The target is a putative metal-binding protein from Actinomycetes.

Target sequence: MPLLVCQTCPRYDPVHTGSFGRGLDAALVAHPDVRVRRVQCLGGCPDDGVVAVDGIGKARVRFTGLSPDDADAIVVAARAHSGSVSGAPDDWEIPSALTDRLSAVTYKRPPA

Starting binder: SFRRLLRRVRRLRRRYEDEGPFHNFRLRTESGIVIVEIDFEDEDVTIFPEKHPGDQINMTFAELERLAQ

Here is the predicted structure of the unmutated complex.
Amino acid sequence: MPLLVCQTCPRYDPVHTGSFGRGLDAALVAHPDVRVRRVQCLGGCPDDGVVAVDGIGKARVRFTGLSPDDADAIVVAARAHSGSVSGAPDDWEIPSALTDRLSAVTYKRPPA
Amino acid sequence: SFRRLLRRVRRLRRRYEDEGPFHNFRLRTESGIVIVEIDFEDEDVTIFPEKHPGDQINMTFAELERLAQ
């Protein structure tokens, strides 16, 4: 934890810009144990709807192409990532709904 | 340049308590748009092309200071 939620997706749709983050934020109200951080663009365009599961000293794992309808799977991912030691994709179970949407992993450098 | 990035990190550190520990923005470069992620909890920076997030660099603030010299 936290769950990083892009607030500008879909960035290149001027009618619906920001709708992903607003919709997901509304769906996440039911899950107050998931700490949400609203952030700017996380990359991955044009596959709009981007979140990352993150944690201090843990790999930051990014998923693209999501919609607010994916909120339950996203919550499961955030909880599983938070419970893992490393955050790396092989250290926790990615929900099957998200496995094809993993876009990138940031493996953080150990403290000097 | 790494000096400009380090100046941004130092400026944001002064505002960290008011604006939270995570800051990200888009930076236009000659090769395209890159995403910069500054994390004051892990004290690192991650940089990658907007369209190719797997092509990333992660560095600690200490590594950034060395590169900016």
């Amino acid at each position: 934890m936290p769950l990083l939620v892009c607030q500008t997706c879909p960035r290149y749709d001027p009618v619906h810009t920001g709708s992903f983050g607003r919709g997901l934020d509304a769906a996440l109200v039911a899950h107050p144990d998931v700490r949400v951080r609203r952030v700017q663009c996380l990359g991955g365009c044009p596959d709009d709807g981007v979140v990352a599961v993150d944690g201090i000293g843990k790999a930051r794992v990014r998923f693209t192409g999501l919609s607010p309808d994916d909120a339950d799977a996203i919550v499961v991912a955030a909880r599983a990532h938070s419970g893992s030691v490393s955050g790396a994709p092989d250290d926790w179970e990615i929900p099957s709904a998200l496995t094809d949407r993993l876009s990138a992993v940031t493996y953080k450098r150990p403290p000097a | 340049s790494f000096r400009r990035l380090l100046r941004r990190v130092r400026r944001l550190r002064r505002r960290y308590e008011d604006e939270g520990p995570f800051h990200n923005f888009r930076l236009r470069t000659e090769s395209g748009i890159v995403i910069v992620e500054i994390d004051f909890e892990d004290e690192d920076v991650t940089i990658f092309p907007e369209k190719h997030p797997g092509d990333q660099i992660n560095m600690t603030f200490a590594e950034l200071e060395r590169l900016a010299q």

All structures and binding effects here are computed predictions, with no experimental measurement behind them.

Round 1. The binder's loop residue Gly54 only grazes target Ala104. What is the verdict on G54I?

Prediction: Neutral. Isoleucine also just brushes that alanine, so its bulk seems to add little. The starting binder remains the template for further mutations.

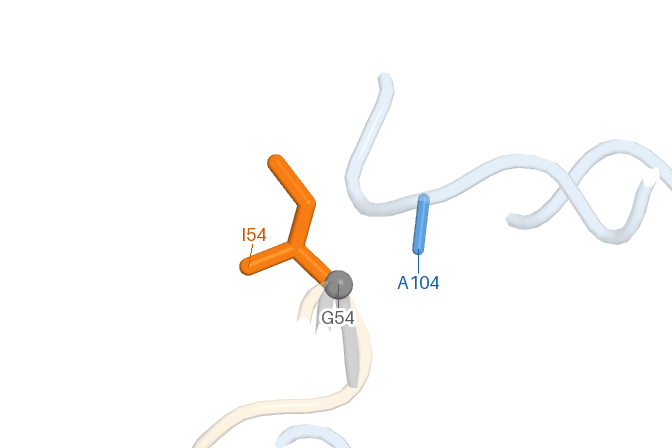
G54I beside target Ala104, with the old side chain gray, the new one orange and target residues blue. In every panel, a dashed line is a polar contact in that particular model; the description keeps to bonds found in a majority of the models.

Round 2. Binder Asp44, on strand 3, skims target Lys108, Gly54 skims target Ala104, and Ile57, on strand 4, has no lasting contact. How do D44Q, G54K and I57V affect recognition?

Prediction: Recognition looks essentially the same, and the template stays. Gln44 packs against target Lys108 and Arg109, hydrogen-bonding to the latter's backbone, while Lys54 meets target Ala104. Binder Asn58 loses its own bond to that backbone, perhaps cancelling the gain.

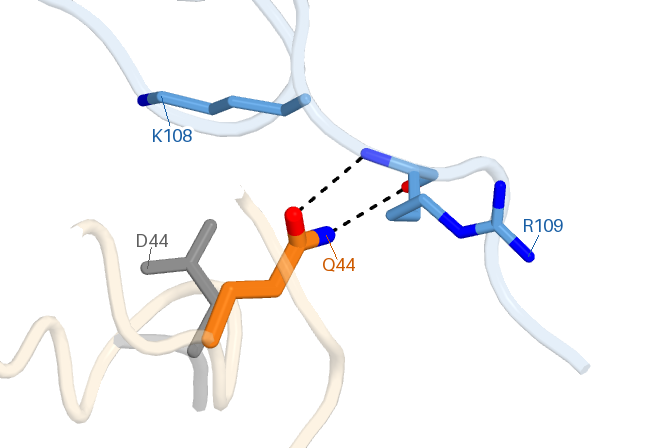
D44Q with target Lys108 and Arg109.

Round 3. In the binder's loop, Gly54 hardly reaches the target, while Gln56 hydrogen-bonds to target Thr106 and the Val105 backbone. Would a G54K, Q56N variant bind more weakly or more strongly?

Prediction: More strongly, most likely, and it becomes the template. Lys54 lies against target Ser103 and Ala104, and Asn56 keeps the hydrogen bonds. The shorter amide may seat the loop more snugly, though the mutations share the credit.

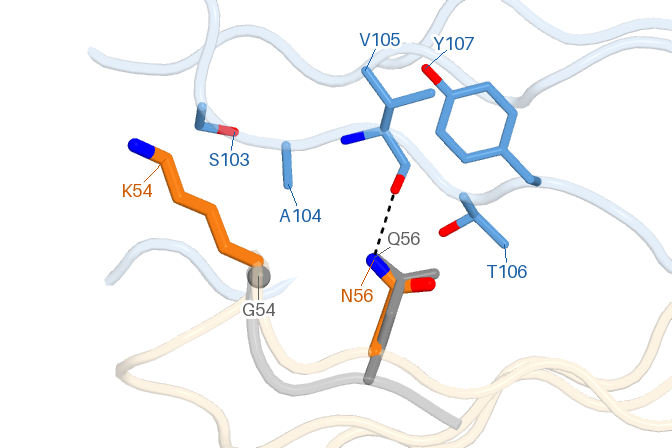
Q56N and G54K along target Ser103 to Tyr107.

Round 4. Binder Glu37, on strand 2, forms salt bridges with target Arg60 and Arg62, and Lys54 rests on target Ser103 and Ala104. Do E37D and K54R tend to improve or spoil binding?

Prediction: They spoil it badly, so the template stays. Yet Asp37 keeps the salt bridges, and Arg54 adds a hydrogen bond to the target's Leu102 backbone. The contacts leave the large drop unexplained.

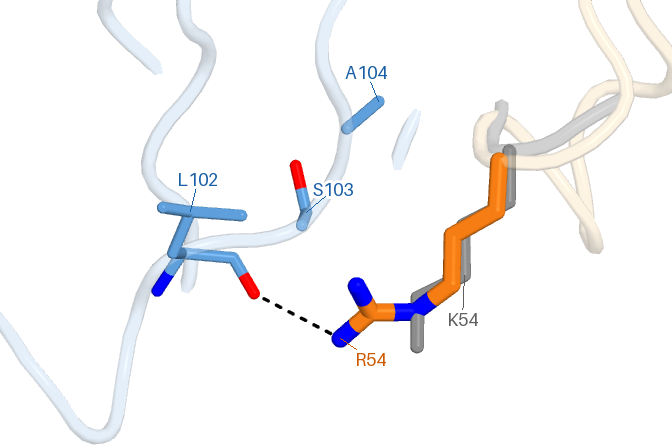
K54R with target Leu102, Ser103 and Ala104.

Round 5. Binder Asn24, on strand 1, hydrogen-bonds to the backbone of target Gln40 and Cys41, while Glu37 pairs with the target arginines. What is the verdict on N24D with E37L?

Prediction: Highly detrimental, and both are dropped. Asp24 loses the bond to target Cys41, and Leu37 cannot form salt bridges. Leaving the arginines without their acidic partner is a plausible cost.

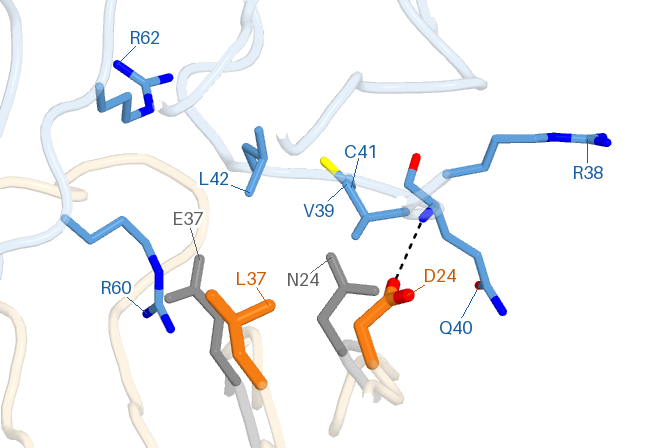
N24D and E37L near target Gln40, Cys41, Arg60 and Arg62.

Round 6. Binder Thr46, on strand 3, sits against target Thr106, and loop residue Pro53 against target Gly44 and Ala104. What do T46Q and P53G do to recognition?

Prediction: Recognition suffers greatly, and the template stands. Gln46 makes only glancing contacts, and Gly53 trades the proline's packing for a backbone hydrogen bond to target Arg62. A floppier loop and looser fit may both contribute.

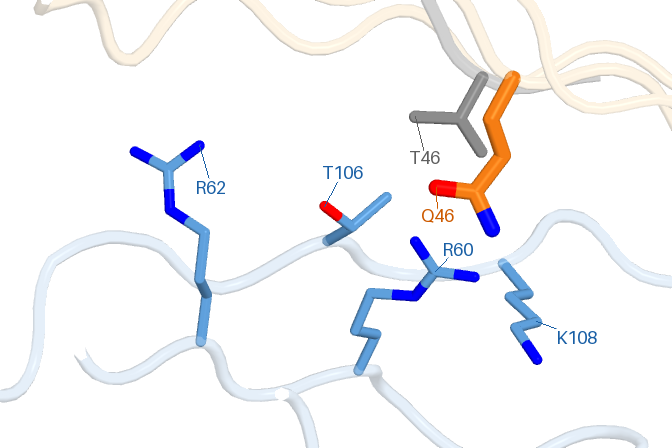
T46Q among target Arg60, Arg62, Thr106 and Lys108.

Round 7. Binder loop residue Asp42 pairs with target Lys108, touches Ile56 and hydrogen-bonds to the Gly57 backbone. Binder Glu50, in another loop, bonds to target Tyr12 and, backbone to backbone, Gly44. Would a D42R, E50M variant bind more weakly or more strongly?

Prediction: Far more weakly, most likely, with no reliable binding pose, so it is discarded. Arginine may repel target Lys108, and methionine is a poor hydrogen-bond partner for tyrosine.

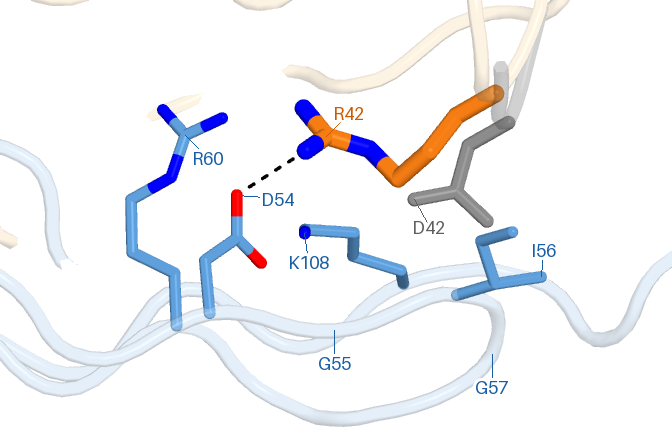
D42R near target Asp54, Ile56, Gly57 and Lys108.

Round 8. Binder Asp39, on strand 2, pairs with target Arg60 close to target Asp54. Binder Thr46 touches target Thr106, and Arg66, on helix 2, has no regular partner. Do D39E, T46I and R66K improve or spoil binding?

Prediction: They spoil it severely and are not kept. Ile46 preserves the packing and Lys66 stays uninvolved, but Glu39 switches to target Arg37. The longer acid may fit poorly beside Arg60.

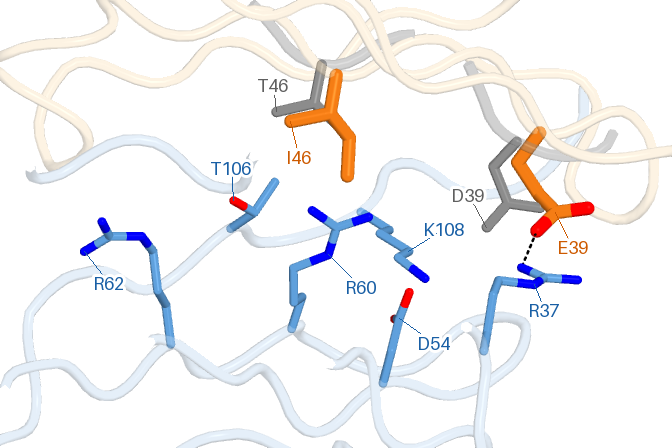
D39E and T46I near target Arg37, Arg60 and Thr106.

Round 9. Binder Asp44 brushes target Lys108, and Asn56 hydrogen-bonds to target Val105 and Thr106. What is the verdict on D44M with N56A?

Prediction: Detrimental, leaving the template unchanged. Met44 packs against target Lys108 and Arg109, but Ala56 loses contact. The missing hydrogen bonds probably outweigh the added packing.

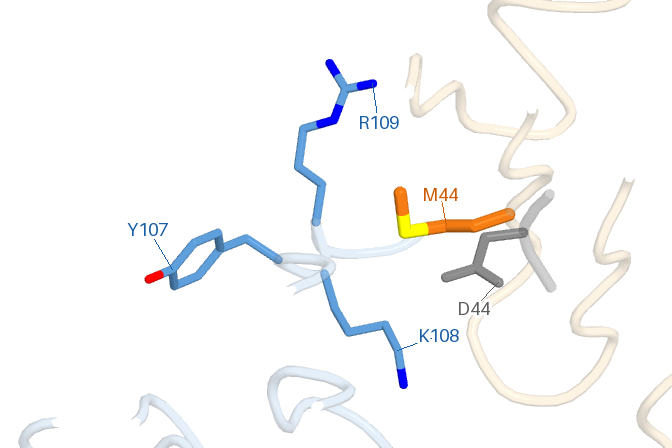
D44M with target Tyr107, Lys108 and Arg109.

Round 10. Binder Phe22, on strand 1, nestles against target Leu4, Arg37, Val39 and Arg60. Binder Lys54 rests on target Ser103 and Ala104, while Arg66 is unengaged. How do F22L, K54D and R66Y affect recognition?

Prediction: Recognition suffers heavily, and none is retained. Leu22 no longer reaches the arginines, Asp54 scarcely meets the target, and Tyr66 finds no partner. The patch may need phenylalanine's broad ring, though that change is not isolated.

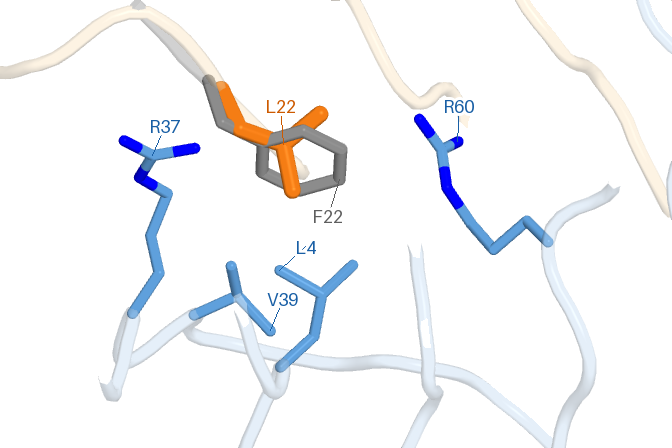
F22L with target Leu4, Arg37, Val39 and Arg60.

Round 11. Binder Lys54 lies across target Ser103 and Ala104. Would the K54N variant bind more weakly or more strongly?

Prediction: More weakly, most likely, so lysine stays. Asn54 gains a hydrogen bond to the target's Val105 backbone but leaves Ser103, and binder Ile35 slips off target Gly43. The new bond apparently fails to repay the lost packing.

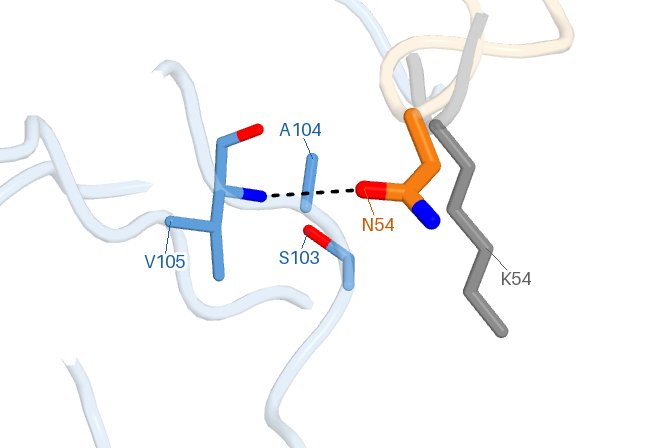
K54N with target Ser103, Ala104 and Val105.

Round 12. Binder Asn24 bonds to the backbone of target Gln40 and Cys41, and Asp44 skims target Lys108. On strand 4, binder Asn58 touches target Thr106 and Lys108 and bonds to the Arg109 backbone. Do N24T, D44Q and N58V improve or spoil binding?

Prediction: They tend to improve it, giving a new template. Thr24 keeps the backbone bonds and adds packing on target Val39. Gln44 now bonds to the target's Arg109 backbone, while Val58 packs against that residue. Threonine and valine also suit strands, which may help, but no single mutation can be credited.

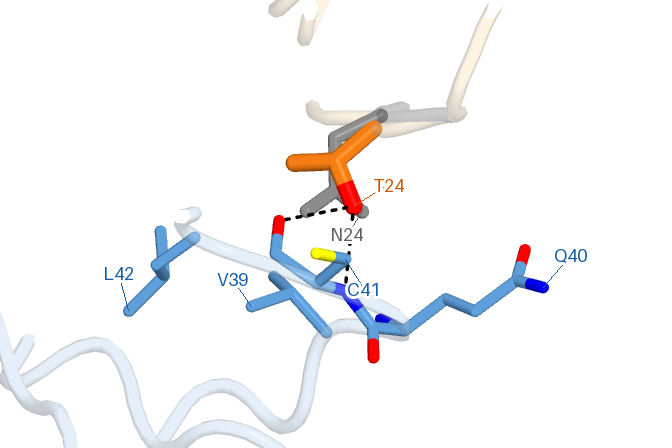
N24T along target Val39 to Leu42.

Round 13. Binder Arg13, on helix 1, makes no sustained contact with the target. What is the verdict on R13V?

Prediction: Beneficial, and it joins the template. Val13 stays off the interface too, although binder Thr46 gains a hydrogen bond to target Arg60 and binder Pro21 regains target Arg37. The effect seems indirect, and its cause is unclear.

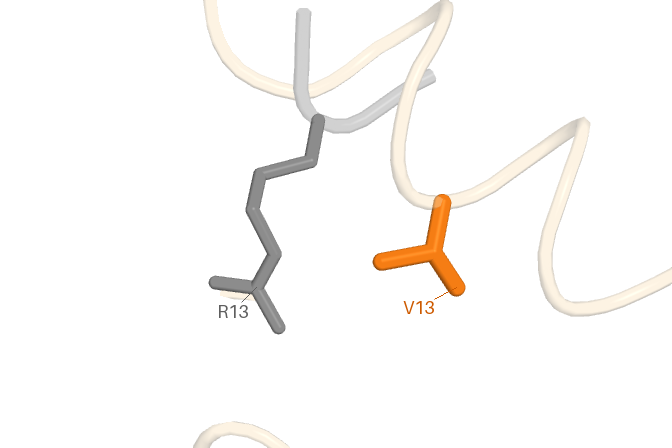
R13V, with the old binder laid onto the new pose and no target residue close enough to draw.

Round 14. Binder Glu37 pairs with target Arg60 and Arg62, and Thr60, on strand 4, leans on target Arg109. What do E37Q and T60G do to recognition?

Prediction: Recognition suffers sharply, and the template holds. Gln37 manages only a hydrogen bond to target Arg60, and Gly60 gives up most of the packing. Lost charge pairing is a likely cost, and glycine may also loosen the strand.

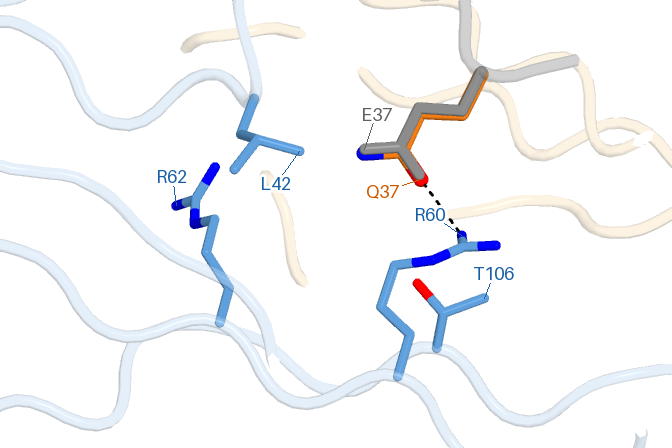
E37Q with target Leu42, Arg60, Arg62 and Thr106.

Round 15. Binder Asp39 now bridges target Arg60 and Lys108, while Val58 packs against target Arg109. Would a D39L, V58A variant bind more weakly or more strongly?

Prediction: Much more weakly, most likely, so it is set aside. Leu39 touches target Lys108 without salt bridges, and Ala58 leaves Arg109. Pairing with the basic residues may matter more than escaping repulsion from target Asp54.

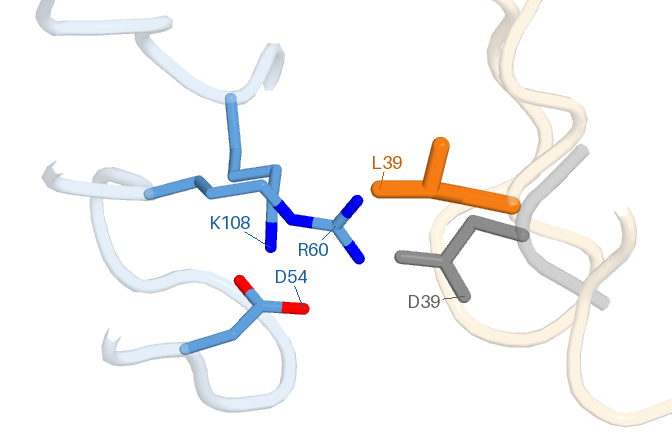
D39L with target Asp54, Arg60 and Lys108.

Round 16. Binder Phe22 covers the patch around target Leu4 and Val39, Asp42 pairs with target Lys108, and Thr60 touches target Arg109. Do F22Y, D42Q and T60Q improve or spoil binding?

Prediction: They spoil it drastically and are dropped. With no dependable pose, explanations are tentative: glutamine cannot replace the Asp42 salt bridge, and tyrosine's hydroxyl may crowd the patch.

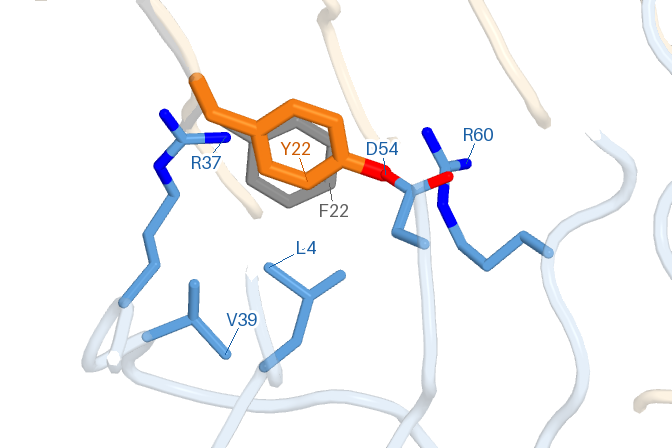
F22Y laid onto the earlier design's pose, near target Leu4, Arg37, Val39 and Arg60.

Round 17. Binder Lys54 contacts target Ser103 and Ala104, and Val58 contacts target Arg109. What is the verdict on K54G with V58N?

Prediction: Neutral, so the template stays. Gly54 retains only faint contact, and Asn58 packs against target Thr106 instead. Restoring these starting residues together costs little, suggesting neither Lys54 nor Val58 is essential.

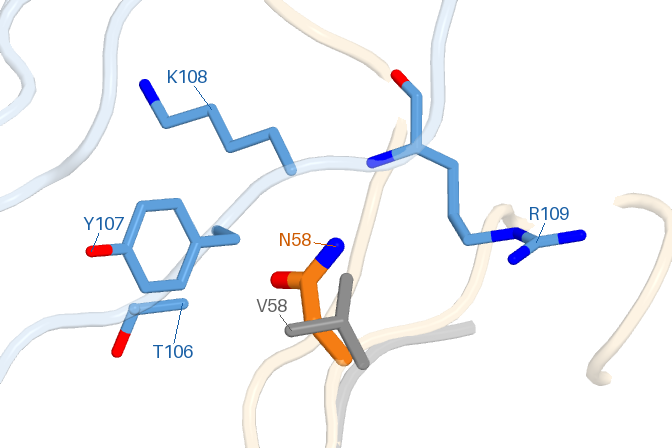
V58N along target Thr106 to Arg109.

Round 18. Binder loop residue Glu41 pairs with target Arg37 and touches Ile56. Binder Val58 and, from helix 2, Glu63 meet target Arg109, the latter through a salt bridge. How do E41M, V58K and E63D affect recognition?

Prediction: Recognition suffers severely, no trustworthy pose emerges, and the template stays. Plausibly, Met41 forfeits a charge pair, Lys58 repels the target arginine, and Asp63 falls short of it.

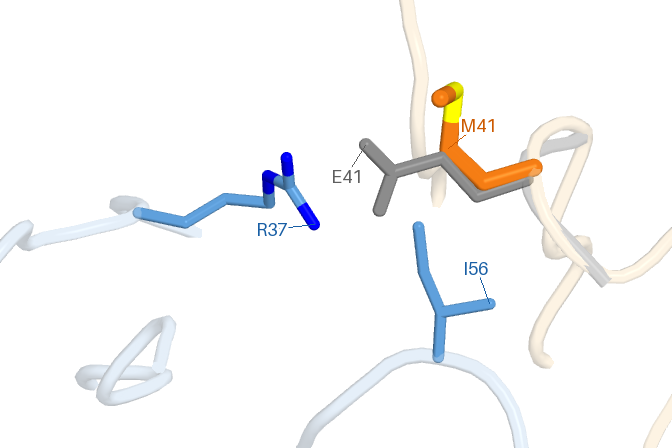
E41M laid onto the earlier design's pose, with target Arg37 and Ile56.

The best design is the round 13 template, carrying R13V, N24T, D44Q, G54K, Q56N and N58V. It is predicted to bind far better than the start, with a confidently modelled interface.

Final binder: SFRRLLRRVRRLVRRYEDEGPFHTFRLRTESGIVIVEIDFEDEQVTIFPEKHPKDNIVMTFAELERLAQ

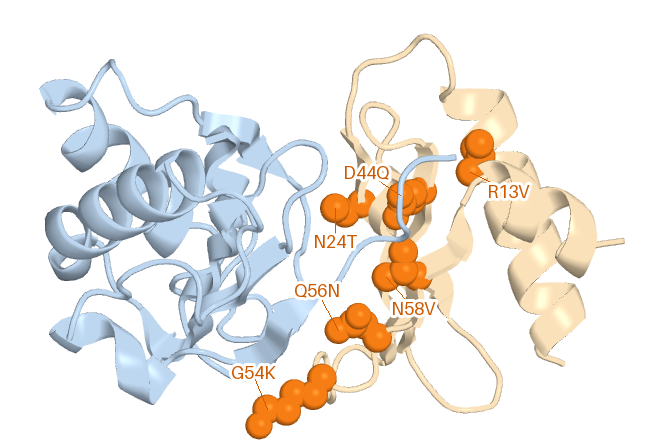
The final complex, with the target pale blue, the binder pale orange and side chains that differ from the start as orange spheres.

The predictions favor a binder that meets this target's basic residues with well-placed acids: Glu37 for target Arg60 and Arg62, Asp39 for Arg60 and Lys108, Glu41 for Arg37, Asp42 for Lys108, and Glu63 for Arg109. Around these, they favor binder Phe22 over target Leu4 and Val39, compact packing from Thr46 and Pro53, and hydrogen bonds to the target's backbone from Thr24, Gln44, Glu50 and Asn56. Binder positions 54 and 58 allow some variation, though lysine is preferred to asparagine at 54, and valine is preferred to arginine at 13, away from the interface.

The predictions argue against neutralizing, reversing or resizing those acids, replacing the phenylalanine, or trimming contact residues at 53, 56 and 60 to glycine or alanine. Most of these warnings come from combined mutations, so each position's share remains uncertain.